The target was a GCN5-related N-acetyltransferase from Hyphomicrobiales.

Target sequence: MTDFQWVEKLAPEQYSEFHEFYSKEWWTSERTLDDVTHMLAHCDLLLFCLDAESRIAGFARVLTDFTFKAMVFDVIVSEKHRGQGLGQALVERILNQEKLKRVKSFELYCPERLVPFYEKLGFVKGTSSLLFNQR

Starting antibody Fv, with heavy and light chains each numbered sequentially: VH: QVQLVQSGAEVKKPGASVKVSCKAFGYTFTSDAIHWVRQAPGQGLEWVGWINPYFDVTNYAQKFQGRVTMTRDTSISTAYMELSRLRSDDTAVYYCAREPIDVPFLDIWGQGTMVTVSS VL: DIQMTQSPSSVSASVGDRVTIACRASESIEDYLNWYQQRPGKAPQLLIYAASTLQSGVPSRFSGSGSGTDFTLTINSLQPEDFATYYCQQSSSSTYTFGGGTKLEIK

Predicted complex (target, then binder):
Amino acid sequence: MTDFQWVEKLAPEQYSEFHEFYSKEWWTSERTLDDVTHMLAHCDLLLFCLDAESRIAGFARVLTDFTFKAMVFDVIVSEKHRGQGLGQALVERILNQEKLKRVKSFELYCPERLVPFYEKLGFVKGTSSLLFNQR
Amino acid sequence: QVQLVQSGAEVKKPGASVKVSCKAFGYTFTSDAIHWVRQAPGQGLEWVGWINPYFDVTNYAQKFQGRVTMTRDTSISTAYMELSRLRSDDTAVYYCAREPIDVPFLDIWGQGTMVTVSS
Amino acid sequence: DIQMTQSPSSVSASVGDRVTIACRASESIEDYLNWYQQRPGKAPQLLIYAASTLQSGVPSRFSGSGSGTDFTLTINSLQPEDFATYYCQQSSSSTYTFGGGTKLEIK
């Protein structure tokens, strides 16, 4: 990862670029810039990966009580930069955050096809059910 | 040049253990998983397990649970597979192979290490 | 574990022939199927991944097809260097499994 920069926040002029990057996923495609900007203001941890041209290459966000649980959301690597280990790097950096050192459990949701990927990063598939109340 | 270089052939007696090494060159060792695959003489390929060198997390085929241990030394970019309580049907060539962490295929293979178990 | 069945176990063919090798999974693996070539005395080499995508440097005479449970490797216009053993392998589950192999011999 010698050509990547890692930051925990973006300058306001980067939010439009981030929204373009973020909205390319099937679960994010309908999220407006306003909602995404609001989301970024209310996450407990943000992690951005920038390439050599200072363009956004990767992202992840965390919601946490800083003590018992941290939920990892939106682990996203741009298509241009896939195959370079950035998915692992995003997770590794979250797990090693000093301000999360008290957290007892890091948890996430993923499609079944990504379970083997996260197992290689030390996650264990749980037994609890996931229930939705969608609005 | 990306490559995996394995330790030399071993001859062991039944009941012994063997430890095979796999040294990585030309890529960041901790970025990818290392798989071990064996092949008995005249037979097909058999998956043994994998290790993630960064997290030191392993997964083994059921057949090898309790007899295989996979480890690594990140300071010298080397993975290891140790198989204990050897028996004659463990005679095989043992390969290490790289799995890029984001893609589920084995793109770079070591040259193989022949392990012969005979009394 | 997901069982992988290859057929035929061996095939004899001549240079220039078209050869087809089948691989069947015991349950759906979508397109998480890879093909490897192993020449005598050598380590396996990746040919095809995701059922149909050629690895960089693999000649276009090789092709893969299928999804779900039934997969095929095809070699068009067989060349002398293609006499080898071919293995399919599933990467759909946490435990990988290989097919039994298909040995391609010169007639």

All structures and binding effects here were predicted rather than measured, and experiments might show otherwise.

The first step, heavy F55W, was a predicted regression from the starting design. Heavy Phe55, in CDR-H2, had rested against target Gln88, Leu95 and Leu121. The tryptophan could not be placed reliably, but its larger ring may have fitted this mostly nonpolar patch less well.

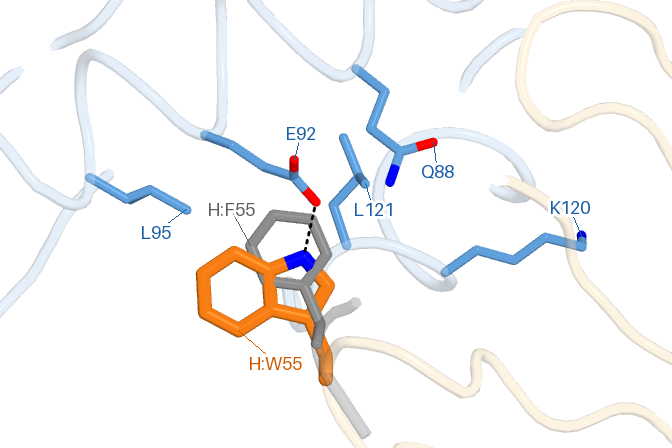
Heavy F55W near target Gln88, Leu95 and Leu121, with the old side chain gray, the new one orange and target residues blue. Only one of the repeated predictions is pictured each time, with dashes for its possible hydrogen bonds; the text goes by what most predictions agree on, which may be fewer bonds.

Under heavy D102T, the predicted affinity moved downward. Heavy Asp102, in CDR-H3, had made a hydrogen bond to the backbone of target Gly83. No dependable structure emerged for threonine, which perhaps lacked the reach or geometry to replace the carboxylate.

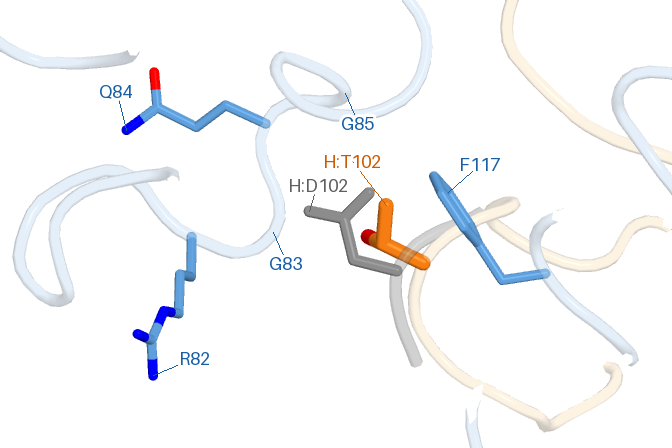
Heavy D102T near target Arg82, Gly83, Gln84 and Phe117.

Variant heavy I101L showed a computed loss in affinity. In CDR-H3, heavy Ile101 had lain against target Gln88, Phe117 and Lys120. The position of the leucine was uncertain, but since the two residues differ in branching rather than size, shape probably mattered here.

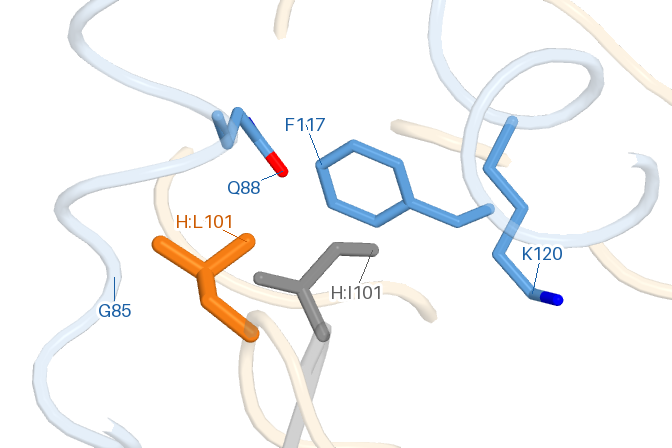
Heavy I101L beside target Gln88, Phe117 and Lys120.

Heavy Y54N and E99Q were tried together, and modelled binding dropped. Heavy Tyr54 in CDR-H2 had hydrogen-bonded to target Glu92 and Asn96, while heavy Glu99 in CDR-H3 had formed a salt bridge with target Lys120. Neither replacement was located with confidence. The shorter reach of asparagine, the neutrality of glutamine, or both could have been responsible.

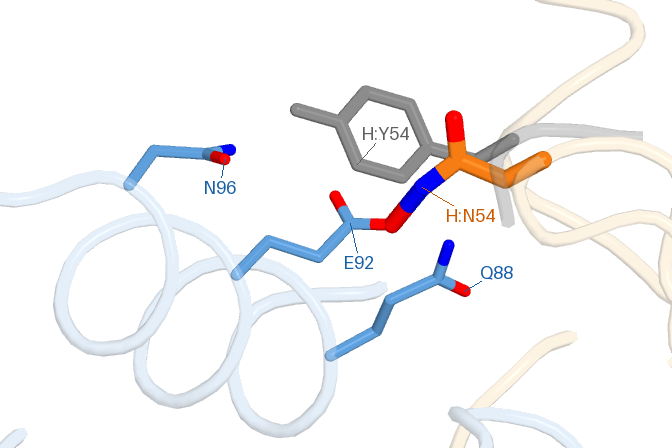
Heavy Y54N with target Gln88, Glu92 and Asn96.

The next mutation, heavy F55L, was a predicted setback relative to the current lead, still the starting design. How leucine met target Gln88, Leu95 and Leu121 remained unclear. With both a larger and a smaller hydrophobic residue faring worse, the patch appeared to prefer the size and flat shape of phenylalanine.

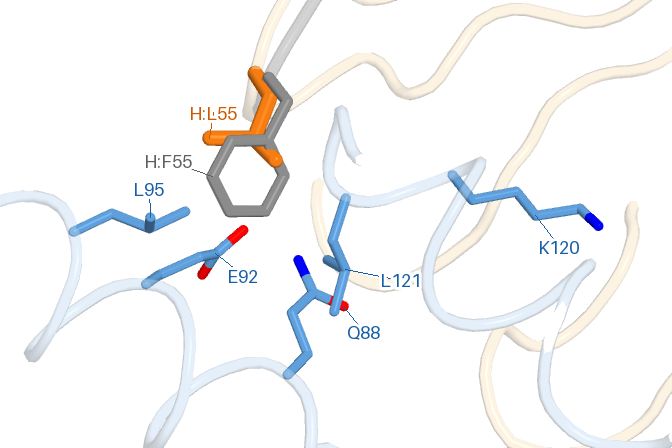
Heavy F55L near target Gln88, Leu95 and Leu121.

Under heavy I101V and light S93Y, the expected affinity fell. Valine removed one carbon from a side chain that had touched target Gln88, Phe117 and Lys120, while tyrosine added bulk in CDR-L3, where light Ser93 had only grazed target Pro116. Lost packing and crowding were both plausible, but neither new side chain had a trustworthy position.

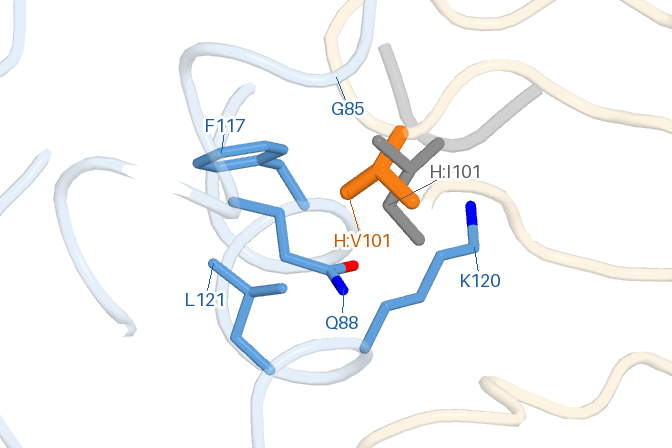
Heavy I101V beside target Gln88, Phe117 and Lys120.

Variant light Y32L showed a large gain in predicted affinity and became the current lead. In CDR-L1, leucine lay against target Arg113 as tyrosine had, and neighboring light Asp31 gained a salt bridge to that arginine. A more compact, nonpolar side chain may have preserved the packing while giving the charged groups room to pair.

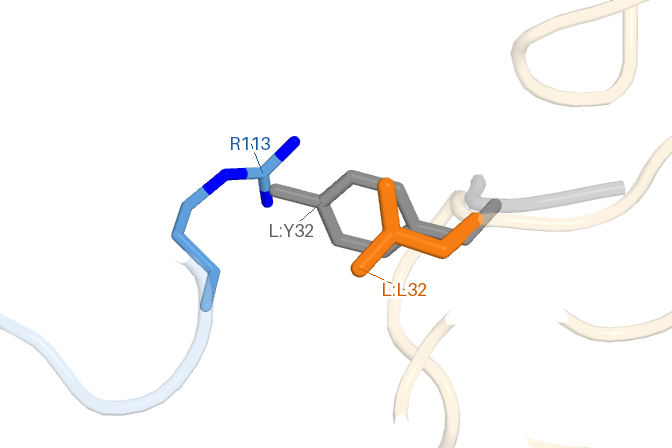
Light Y32L beside target Arg113.

Heavy V103L and light S92Y were tried on that lead; modelled binding rose, and both were carried forward. Heavy Val103 in CDR-H3 had made no lasting target contact, whereas the longer leucine reached target Gly83. Light Ser92 in CDR-L3 had merely brushed target Pro116, whereas tyrosine packed against target Glu112 and Arg113. The added contact apparently outweighed a lost hydrogen bond from light Tyr96 to target Lys120, though neither mutation could be credited alone.

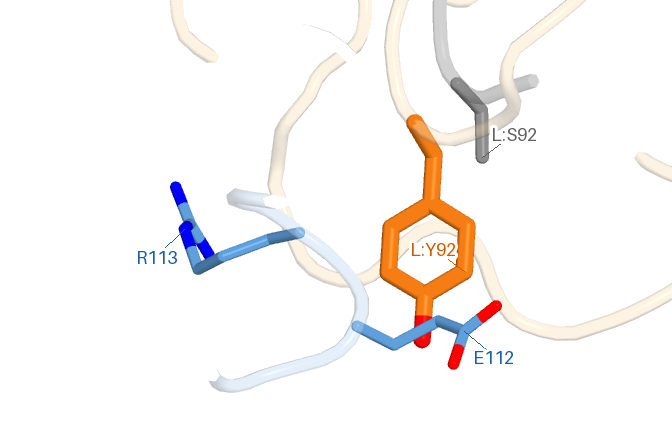
Light S92Y with target Glu112 and Arg113.

The step combining heavy D32Q and P104M was a predicted improvement and supplied the new lead. Neither original residue had engaged the target consistently. Heavy Gln32 in CDR-H1 now hydrogen-bonded to the backbone of target Gly83, and heavy Met104 in CDR-H3 made a nonpolar contact with target Leu114. Either longer side chain, or both, may have helped by spanning a gap.

The surroundings also shifted. Heavy Pro100 met target Gly83, and light Tyr96 regained its bond to target Lys120, while heavy Trp50, Val57 and Ile101 lost their packing against target Glu119, Gly122 and Gln88, respectively.

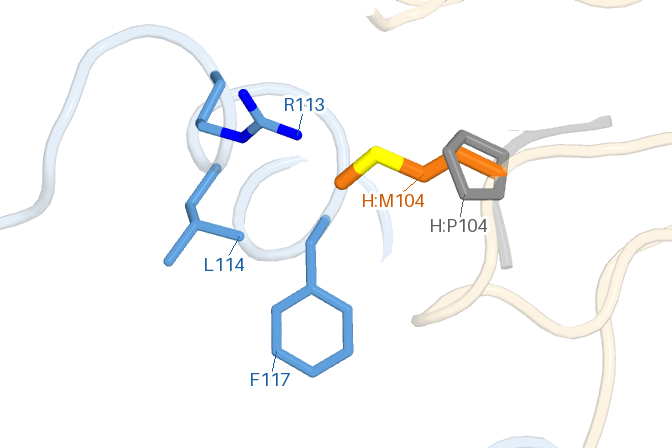
Heavy P104M near target Arg113, Leu114 and Phe117.

Under heavy N52D and F55R, the computed affinity moved sharply downward. Heavy Asn52 in CDR-H2 had hydrogen-bonded to target Gln88 and the backbone of target Lys120, and heavy Phe55 had covered target Gln88, Glu92, Leu95 and Leu121. The new arrangement was unresolved. Aspartate lacks the hydrogen-bond donor of asparagine, and arginine would bring charge to two leucines, so either could have been costly.

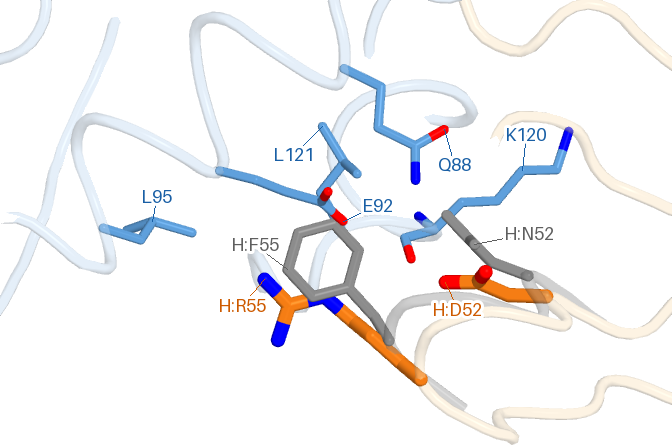
Heavy F55R and N52D with target Gln88, Glu92, Leu95, Lys120 and Leu121.

Variant light E30Y with light L32K showed a loss in predicted affinity. Light Glu30 in CDR-L1 had offered target Arg113 both packing and a salt bridge, but tyrosine held no stable target contact. Light Lys32 still lay against the arginine, yet the bridge from light Asp31 disappeared. Removing an acid and adding a base probably made the loop a poorer partner for a positive side chain.

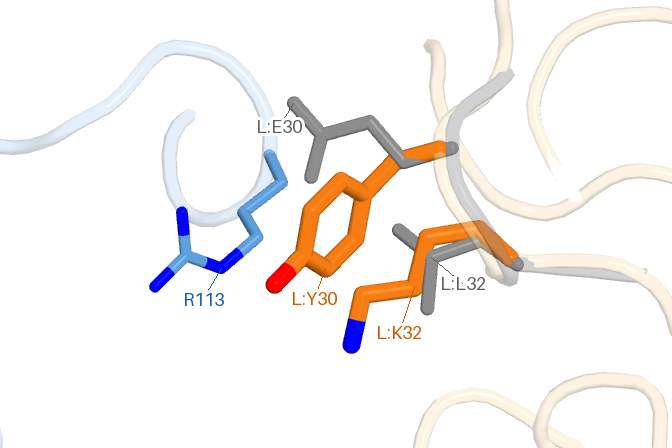
Light L32K and E30Y around target Arg113.

Light Y92H and S93K were tried next; modelled binding held about steady, and the current lead was retained. Histidine kept the packing that tyrosine had made with target Glu112 and Arg113. Light Lys93 replaced a glancing contact at target Pro116 with a salt bridge to target Glu112, but also came close to the like charge of target Lys125. Elsewhere, light Ser94 gained contact with target Pro116, and heavy Ala33 lost contact with target Lys120. These effects may have cancelled.

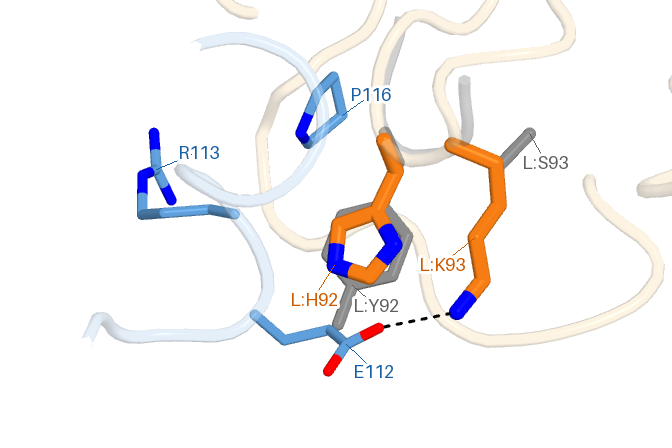
Light Y92H and S93K near target Glu112, Arg113 and Pro116.

The pairing of heavy W50Y and light E30W was a predicted regression from the current lead. In CDR-H2, tyrosine packed against target Lys120 as tryptophan had, while heavy Val57 gained contact with that lysine and heavy Ala33 lost it. Light Trp30 scarcely reached target Arg113 and could not replace the salt bridge of glutamate. This again suggested a preference for an acid there, although the heavy mutation may have contributed.

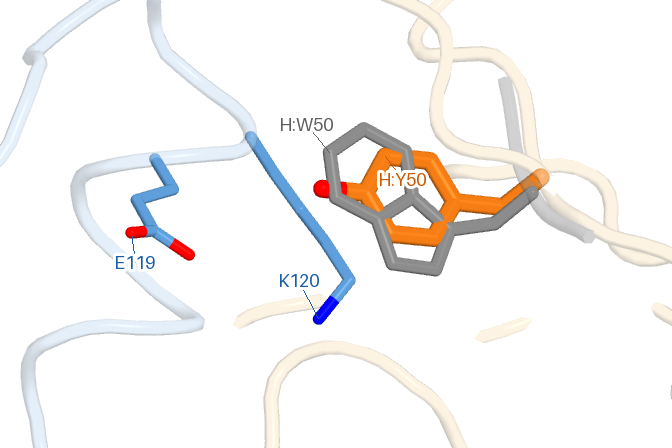
Heavy W50Y beside target Glu119 and Lys120.

Under heavy W50H and E99H, the expected affinity fell steeply. Both histidines touched target Lys120, but the lysine lost its salt bridge to heavy Glu99 and its hydrogen bond to light Tyr96. Heavy Asp102 and Met104 also lost their packing against target Phe117 and Leu114, respectively. Mostly neutral histidine was probably a poor substitute for a carboxylate, though the smaller ring at heavy position 50 could have shared the cost.

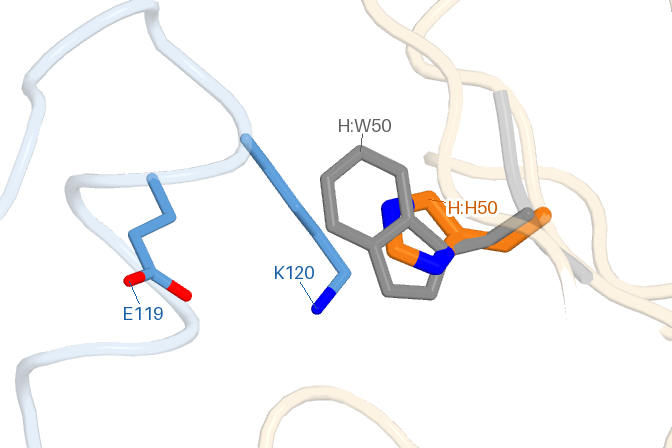
Heavy W50H beside target Glu119 and Lys120.

Variant light L32E with light Y96W showed a large computed loss in affinity. Unlike leucine, light Glu32 made only marginal contact with target Arg113, and light Glu30 lost both its packing and its salt bridge there. In CDR-L3, light Trp96 found no steady partner where tyrosine had hydrogen-bonded to target Lys120. The two effects could not be separated, but an extra acid near an arginine had not guaranteed an extra salt bridge.

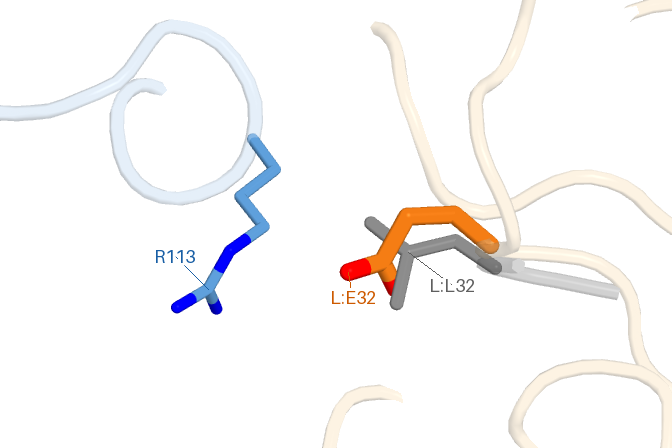
Light L32E beside target Arg113.

The best design overall carried heavy D32Q, V103L and P104M with light Y32L and S92Y. It was predicted to bind far better than the starting design, and its interface was modelled with confidence.

Final sequence: VH: QVQLVQSGAEVKKPGASVKVSCKAFGYTFTSQAIHWVRQAPGQGLEWVGWINPYFDVTNYAQKFQGRVTMTRDTSISTAYMELSRLRSDDTAVYYCAREPIDLMFLDIWGQGTMVTVSS VL: DIQMTQSPSSVSASVGDRVTIACRASESIEDLLNWYQQRPGKAPQLLIYAASTLQSGVPSRFSGSGSGTDFTLTINSLQPEDFATYYCQQSYSSTYTFGGGTKLEIK

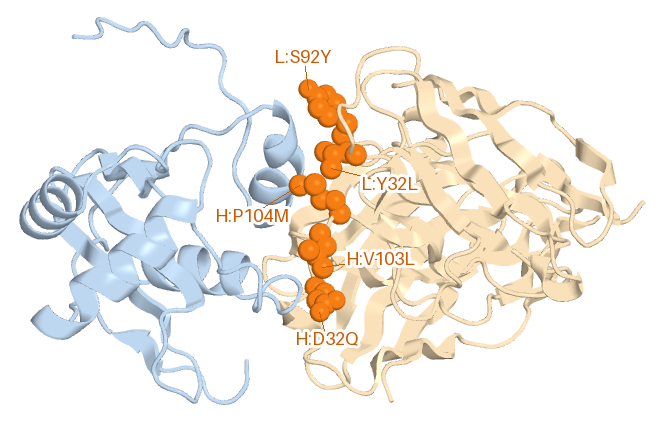
The whole final complex, with the target pale blue, the binder pale orange and side chains that differ from the start as orange spheres.

Taken together, the predictions favored a binder that surrounded two positive target residues with both packing and polar partners. Target Lys120 was served by an acid at heavy 99, hydrogen bonds from heavy Asn52 and light Tyr96, and packing from heavy Ala33, Trp50 and Ile101. Target Arg113 was best matched by acids at light 30 and 31, leucine at light 32 and an aromatic ring at light 92.

Beyond these, the favored design set heavy Tyr54 and Phe55 against the target helix bearing Gln88, Glu92 and Leu95. It used polar side chains at heavy 32 and 102 to bond to the backbone of target Gly83, and longer hydrophobic ones at heavy 103 and 104 to reach target Gly83 and Leu114. The predictions argued against even modest substitutions at heavy Phe55, Ile101 and Asp102. On the less direct evidence of paired mutations, they also disfavored removing the acids at heavy 99 and light 30, replacing heavy Trp50, heavy Asn52 or light Tyr96, and placing charge at heavy 55 or light 32.